The target is a bacterial WGR domain-containing protein.

Target sequence: MRMWMVPPETMCRQHLLGEHVELHMFVGTIKKGRGIDGFLEQRILEPFAIEQRHEALVAEMTRRGYNHKSPLYSPALPLKLKQVTVDAKASLTKLLRRCPECSALHSKIEKQ

Starting nanobody, numbered sequentially along the chain: QVQLQESGGGLVQAGGSLRLSCAASAALSSFSYMGWYRQAPGKERAAAAAAFYNGGTWAADSVKGRFTISRDNAKNTVYLQMNSLKPEDTAVYYCAARLRGSIDDPYWGQGTQVTVSS

The predicted pose of the binder on its target:
């Protein structure tokens, strides 16, 4: 239930596919006019990055041979939300602390 | 619903060894990983070691070379052999397991205390 904004190749299958699904859920929430302030305050949603992030996740899913079928089209967003970002360094630290699978992938990438 | 039961914690002198056990209520092949987290007083819970569905293992740098994880598929159990224990290894150790294909948080055991005295 968040955008990680970490390199997709670091993410295990479950986190990679999970963020891909959750981007669609965020777009649906925004289109329905539901509140997103909690996600913005926690810095786990970067609204103006949603489409670019989706493309990055799809590229890595394609490289791994995972199928995907859903294009993503972001709704119009208030310009004030352009300032809202996810802290990718903090997100990576949290991801590696909580997920041994992501930690193993990250270690392989660091050694290349 | 998966249940995890830890055992094997206790008090040990520095330099000593302990073996933790975690029995799962489901086959180990159901999990993408099964492993151990630890939480020292005042610290966040962090992954210490894990056994993956494909047979590989992982250990955090702070315990690498001292902690070894293994599994017994017939008993649905993973073991953590902890050698050369240090006072800084003192923590509550939690067994954790994530179902394959799940995006949810792992299942957690109740935790077992490990205390390493100097």
């Amino acid at each position: 239930m968040r955008m990680w904004m970490v390199p997709p190749e670091t993410m295990c299958r479950q986190h990679l596919l999970g963020e891909h699904v959750e981007l669609h859920m965020f777009v649906g929430t925004i289109k329905k006019g539901r509140g997103i302030d909690g996600f913005l305050e926690q810095r786990i949603l970067e609204p103006f990055a949603i489409e670019q992030r989706h493309e990055a996740l799809v590229a890595e899913m394609t490289r791994r041979g995972y199928n995907h079928k859903s294009p993503l089209y972001s709704p119009a967003l208030p310009l004030k939300l352009k300032q809202v970002t996810v802290d990718a360094k903090a997100s990576l630290t949290k991801l590696l602390r909580r997920c041994p699978e992501c930690s193993a992938l990250h270690s392989k990438i660091e050694k290349q | 619903q998966v249940q995890l039961q830890e055992s094997g914690g206790g008090l040990v002198q520095a330099g000593g060894s302990l073996r933790l056990s975690c029995a799962a209520s489901a086959a180990l092949s159901s999990f993408s990983y099964m492993g151990w987290y630890r939480q020292a007083p005042g610290k966040e819970r962090a992954a210490a070691a894990a056994a993956f569905y494909n047979g590989g293992t992982w250990a955090a740098d702070s315990v690498k070379g001292r902690f070894t994880i293994s599994r017994d598929n017939a008993k649905n159990t993973v073991y953590l052999q902890m050698n050369s224990l240090k006072p800084e290894d003192t923590a509550v150790y939690y067994c954790a397991a994530r179902l394959r294909g799940s995006i949810d948080d792992p299942y957690w055991g109740q935790g077992t205390q490990v205390t390493v005295s100097s």

All structures and effects described here come from a structural model and remain unverified predictions.

W58F is predicted to leave the binder's hold on the target far looser than in the parent, here the starting design. The binder's Trp58, in CDR2, lies against Pro100, Ser103 and Ala104 on a target helix. Phenylalanine is still aromatic, yet the model can no longer place the binder reliably, which suggests that this shallow patch needs the broader indole ring.

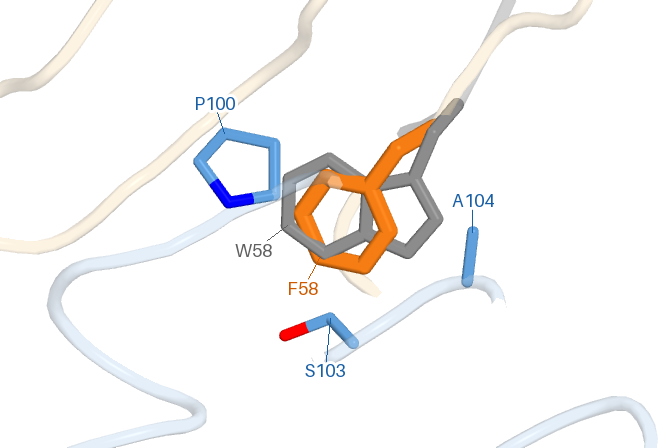
W58F laid onto the parent's pose beside target Pro100, Ser103 and Ala104, with the old side chain gray, the new one orange and the target's residues blue. Here and below, any dashes link polar atoms that lie close in one sampled model; a bond that most other predictions lack is treated as absent in the text.

Predicted binding by the variant with S32T and I103T trails far behind that of the parent. In the parent, Ser32 of CDR1 hydrogen-bonds to the target's Gln14 and Glu101, while Ile103 of CDR3 rests on the target's Gln14 and Gly18. The threonines add bulk at the first site and remove nonpolar surface at the second. No dependable pose emerges, and either edit could be responsible.

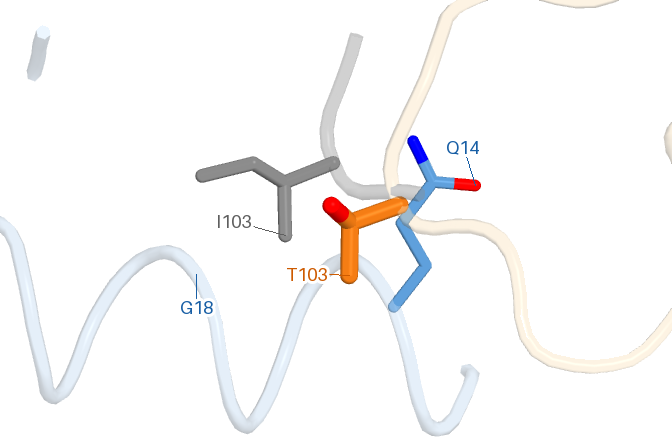
I103T with target Gln14 and Gly18.

Following R98K and S102G, both in CDR3, the modelled complex shows improved binding. The binder's Lys98 does what its arginine did, forming a salt bridge with the target's Glu101 and both hydrogen-bonding to and packing against the target's Gln14. Gly102 only grazes Gln14, where the serine made a backbone hydrogen bond. These contacts do not explain the gain, though glycine may let the loop settle more comfortably. This variant becomes the parent.

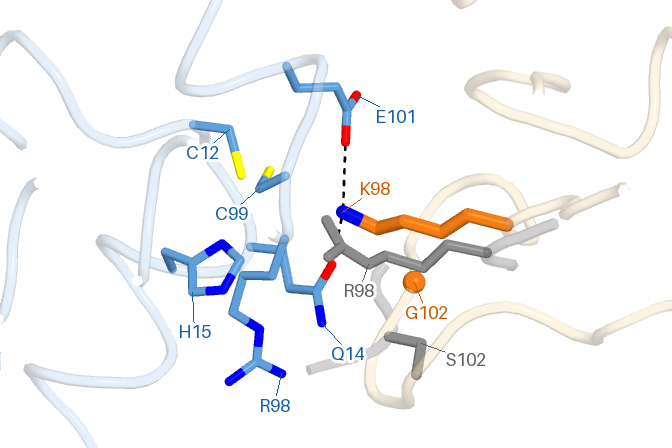
R98K and S102G with target residues including Gln14 and Glu101.

The model says that S32T and Y33F together weaken the interface. The binder's Thr32 hydrogen-bonds to the target's Glu101, which Ser32 hardly reaches in this parent, and Phe33 covers the target's Pro100 and Glu101 as the tyrosine did. Elsewhere, the binder's Tyr37 stops packing against the target's Arg98. The added methyl or the missing hydroxyl may shift the fit enough to outweigh the new bond. The parent stays.

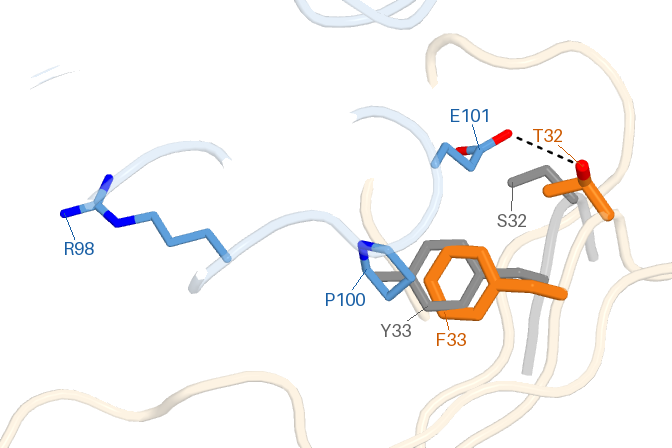
Y33F and S32T with target Arg98, Pro100 and Glu101.

Y33L with G102Y leaves the predicted hold far looser than the parent's, with no reliable placement of the binder. Leucine removes the flat ring that lay on the target's Pro100 and Glu101, and aromatic rings are particularly good partners for proline. Tyrosine, meanwhile, puts bulk at a flexible CDR3 position that only brushed the target's Gln14. Both are plausible costs, and the pair is dropped.

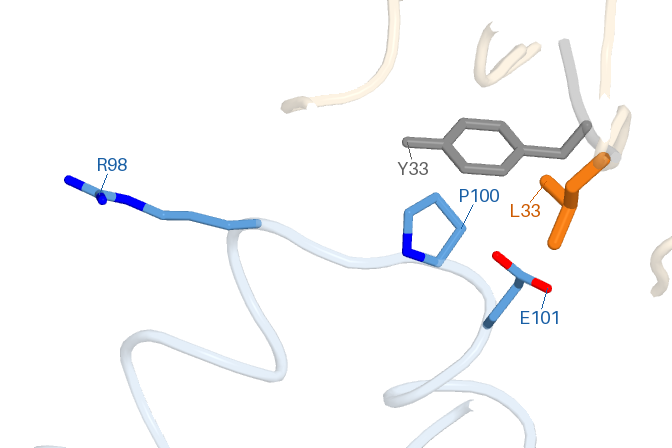
Y33L with target Arg98, Pro100 and Glu101.

Computed binding by the variant carrying W58L, K98H and D104F falls far short of the parent's, and its pose is uncertain. The binder gives up both the indole over the target's Pro100, Ser103 and Ala104 and the lysine that pairs with the target's Glu101. Because those losses could account for the result, little can be learned about phenylalanine in place of the binder's Asp104, which scarcely meets the target's Gln14.

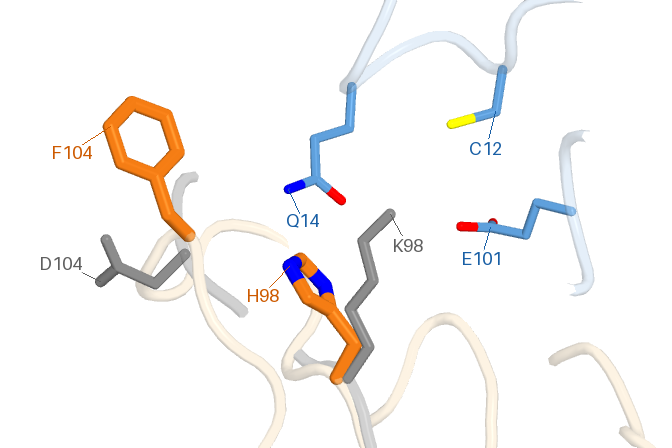
D104F and K98H laid onto the parent's pose, with target Cys12, Gln14 and Glu101.

Following M34V, I103A and D104Y, the complex shows improved binding in the model. The binder's position 34 has no lasting contact with the target before or after, and Ala103 gives up the isoleucine's faint touch on the target's Gln14. Tyr104, however, packs against the target's Gln14 and His15, where the aspartate offered almost nothing. This added surface is a plausible source of the gain, although the edits are not separated. The variant becomes the parent, despite the binder's Lys64 now lying near the target's like-charged Lys111.

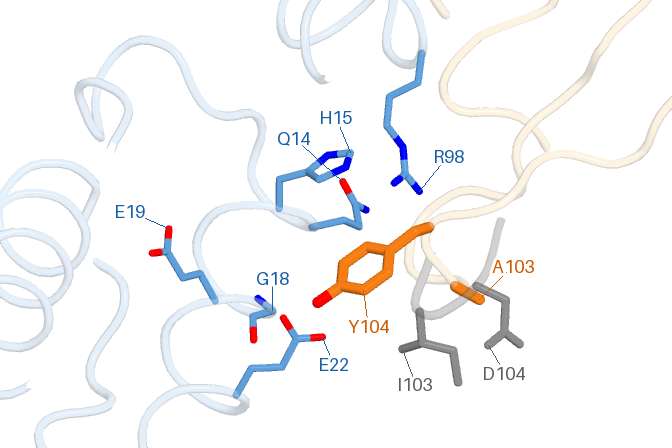
D104Y and I103A with target residues including Gln14, His15 and Arg98.

The model says that K98H alone greatly weakens the interface, leaving no trustworthy pose. The binder's Lys98 reaches both Gln14 and Glu101 of the target. Histidine is shorter and mostly uncharged at neutral pH, so it probably cannot sustain the salt bridge to Glu101. The lysine is retained.

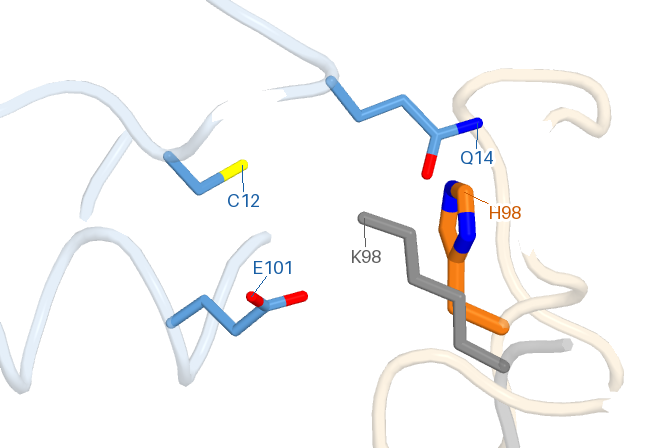
K98H with target Cys12, Gln14 and Glu101.

D105P leaves the binder's predicted hold tighter than the parent's. The binder's Asp105 formed a salt bridge with the target's Arg98, whereas Pro105 makes no persistent contact, and the binder's Lys98 also lets go of the target's Gln14. Lost contacts cannot explain a gain, but proline restricts the backbone and may steady CDR3 in a useful shape. This variant becomes the parent, and in it the binder's Tyr104 lies against the target's Arg98.

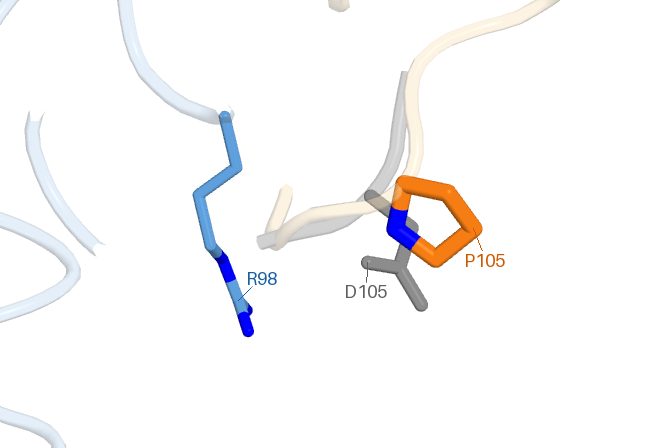
D105P with target Arg98.

Predicted binding by the G101D variant resembles that of the parent. The binder's position 101 only skims the target's Gln14, whether it holds glycine or aspartate. The new charge apparently finds neither a partner nor an obstacle, and the glycine stays.

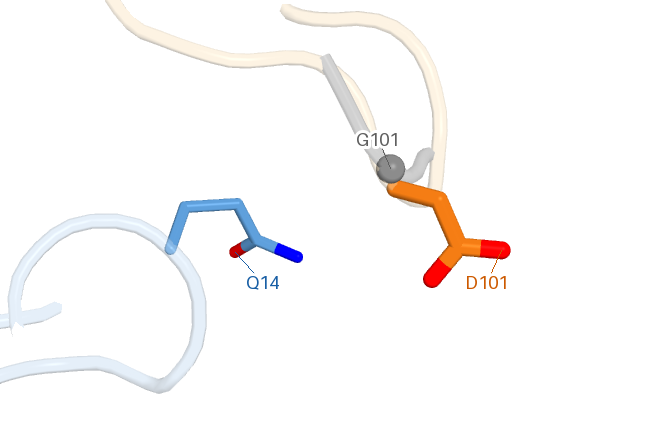
G101D with target Gln14.

Following K98A, A103P and Y104F, the modelled complex shows severely impaired binding. The binder's Ala98 cannot form the salt bridge to the target's Glu101, and its Ser32 loses the hydrogen bond that it makes to the same glutamate in this parent. Pro103, like the alanine, has no stable contact, while Phe104 keeps the packing on the target's Arg98 and adds His15. Leaving Glu101 without these polar partners is the likeliest cost, and the variant is set aside.

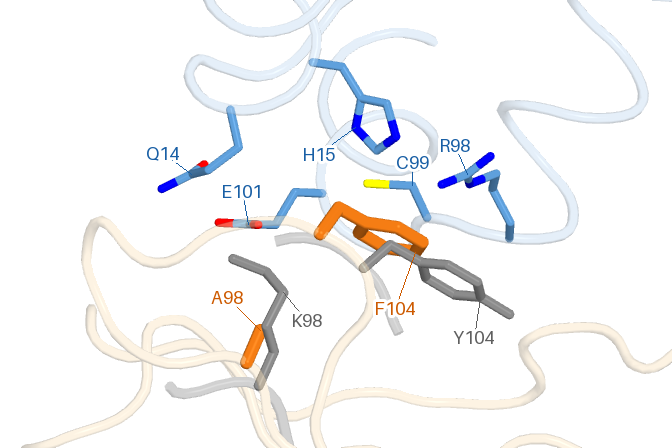
Y104F and K98A with target residues including His15, Arg98 and Glu101.

The model says that F52Y with Y104F greatly weakens the interface. The binder's Tyr52 keeps the phenylalanine's packing on the target's Pro100, Glu101 and Ala104 and adds a hydrogen bond to the Pro100 backbone. Phe104 again meets the target's His15 and Arg98. Yet the binder's Glu44 loses its salt bridge and packing with the target's Arg97, and its Trp58 slips off the target's Ala104. Making room for the new hydroxyl may displace the binder, though Y104F could also contribute. Neither edit is kept.

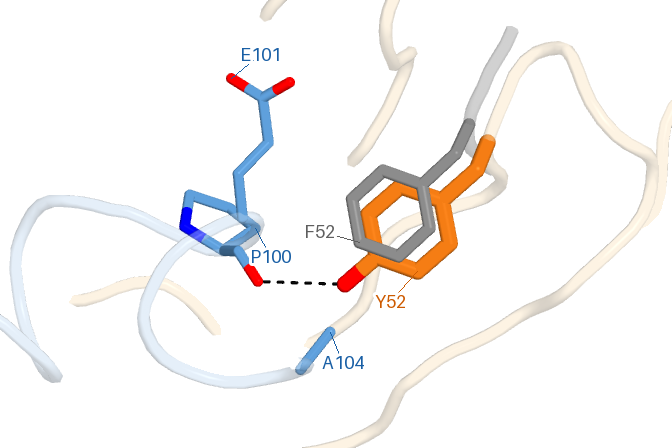
F52Y with target Pro100, Glu101 and Ala104.

K98L, Y104F and P105S together leave the predicted hold far looser than the parent's, and no convincing pose is found. Leucine has no charge to offer the target's Glu101, phenylalanine removes the hydroxyl from the ring beside the target's Arg98, and serine releases the proline's restraint on CDR3. The result fits a need for positive charge at binder position 98, without isolating it.

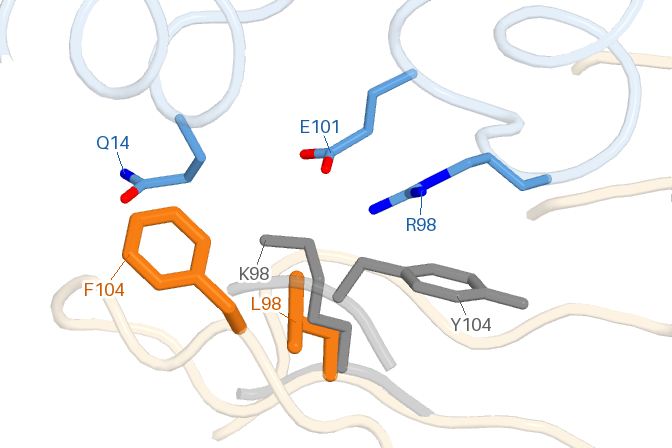
Y104F and K98L laid onto the parent's pose, with target Gln14, Arg98 and Glu101.

Modelled binding by the variant with F52I, G101T and Y104F lags far behind that of the parent. The binder's Ile52 still meets the target's Pro100 and Glu101 but misses Ala104, and Thr101 loses the glycine's slight touch on the target's Gln14. Phe104 spreads over the target's His15, Arg98 and Cys99, and the binder's Lys98 regains its hydrogen bond to Gln14. These additions do not compensate, perhaps because isoleucine covers the helix less fully than a flat ring. The parent stays.

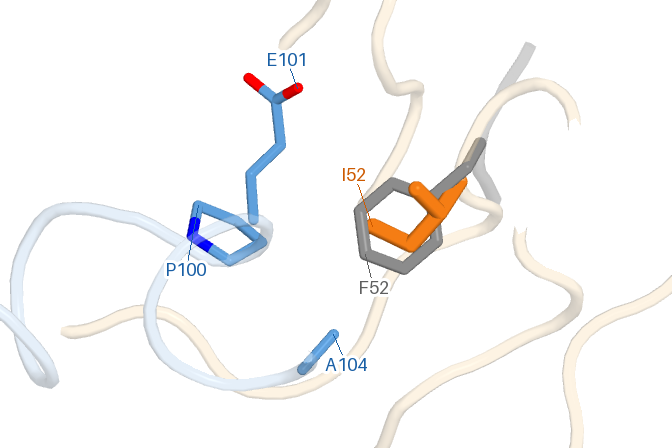
F52I with target Pro100, Glu101 and Ala104.

Following F52Y and Y104G, predicted binding is badly impaired, and the binder has no settled position. Glycine removes the ring that lay on the target's Arg98, while tyrosine brings a hydroxyl into the close fit against the target's Pro100, Glu101 and Ala104. Both variants with Tyr52 fare poorly, but both also alter the binder's Tyr104, so the blame cannot be divided.

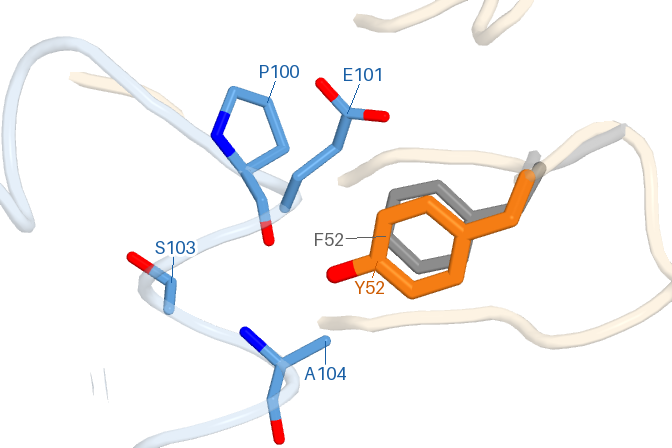
F52Y laid onto the parent's pose, with target Pro100, Glu101, Ser103 and Ala104.

The model says that Y33M greatly weakens the interface, and it yields no credible pose. Methionine is hydrophobic but flexible, and lacks both the ring and the hydroxyl of the binder's Tyr33, which rests on the target's Pro100 and Glu101. With the phenylalanine and leucine variants, this suggests that tyrosine suits the site better than a merely nonpolar side chain.

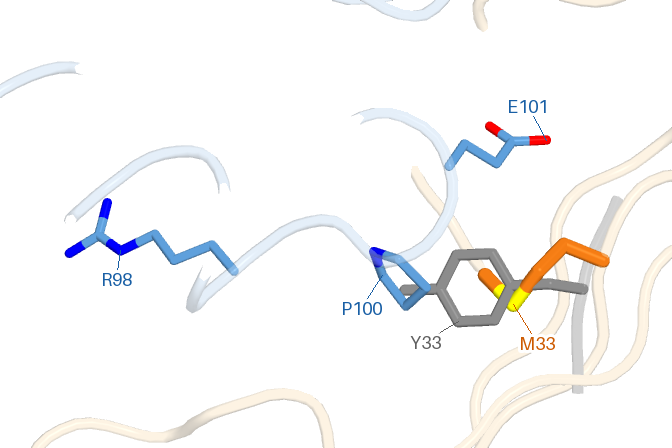
Y33M with target Arg98, Pro100 and Glu101.

The best design overall carries M34V, R98K, S102G, I103A, D104Y and D105P. It is predicted to bind far better than the starting nanobody, and the model places its interface with confidence.

Final sequence: QVQLQESGGGLVQAGGSLRLSCAASAALSSFSYVGWYRQAPGKERAAAAAAFYNGGTWAADSVKGRFTISRDNAKNTVYLQMNSLKPEDTAVYYCAAKLRGGAYPPYWGQGTQVTVSS

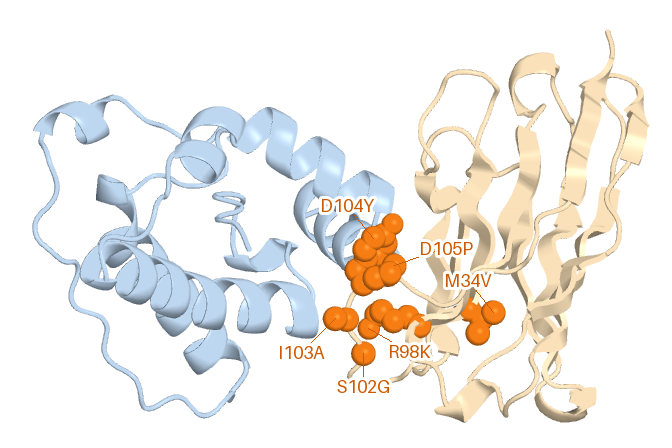
The whole final complex, with the target pale blue, the binder pale orange and the side chains that differ from the start as orange spheres.

The predictions favor a binder that surrounds the target's Pro100 and the adjoining helix with aromatic side chains: Tyr33, Tyr37, Phe52 and Trp58, with the small Ala47 and Ala50 alongside. The target's Glu101 calls for a long, positively charged side chain at binder position 98, lysine in the best design, supported by a hydrogen bond from Ser32. The nanobody framework also takes part, with Glu44, Ala46 and the Ala47 backbone holding the target's Arg97, and Tyr37 bonding to the backbone of the target's Arg98.

In CDR3, the favored combination is small residues at 102 and 103, a tyrosine at 104 against the target's Arg98, and a proline at 105, while position 101 tolerates aspartate. The predictions argue against shrinking or removing the rings at binder positions 33 and 58 and against losing the charge at 98. They also discourage replacing Ser32, Phe52 or Tyr104, although those changes appear only alongside other edits. An extra hydrogen bond or a wider contact is not in itself a predicted gain, especially when the established fit suffers elsewhere.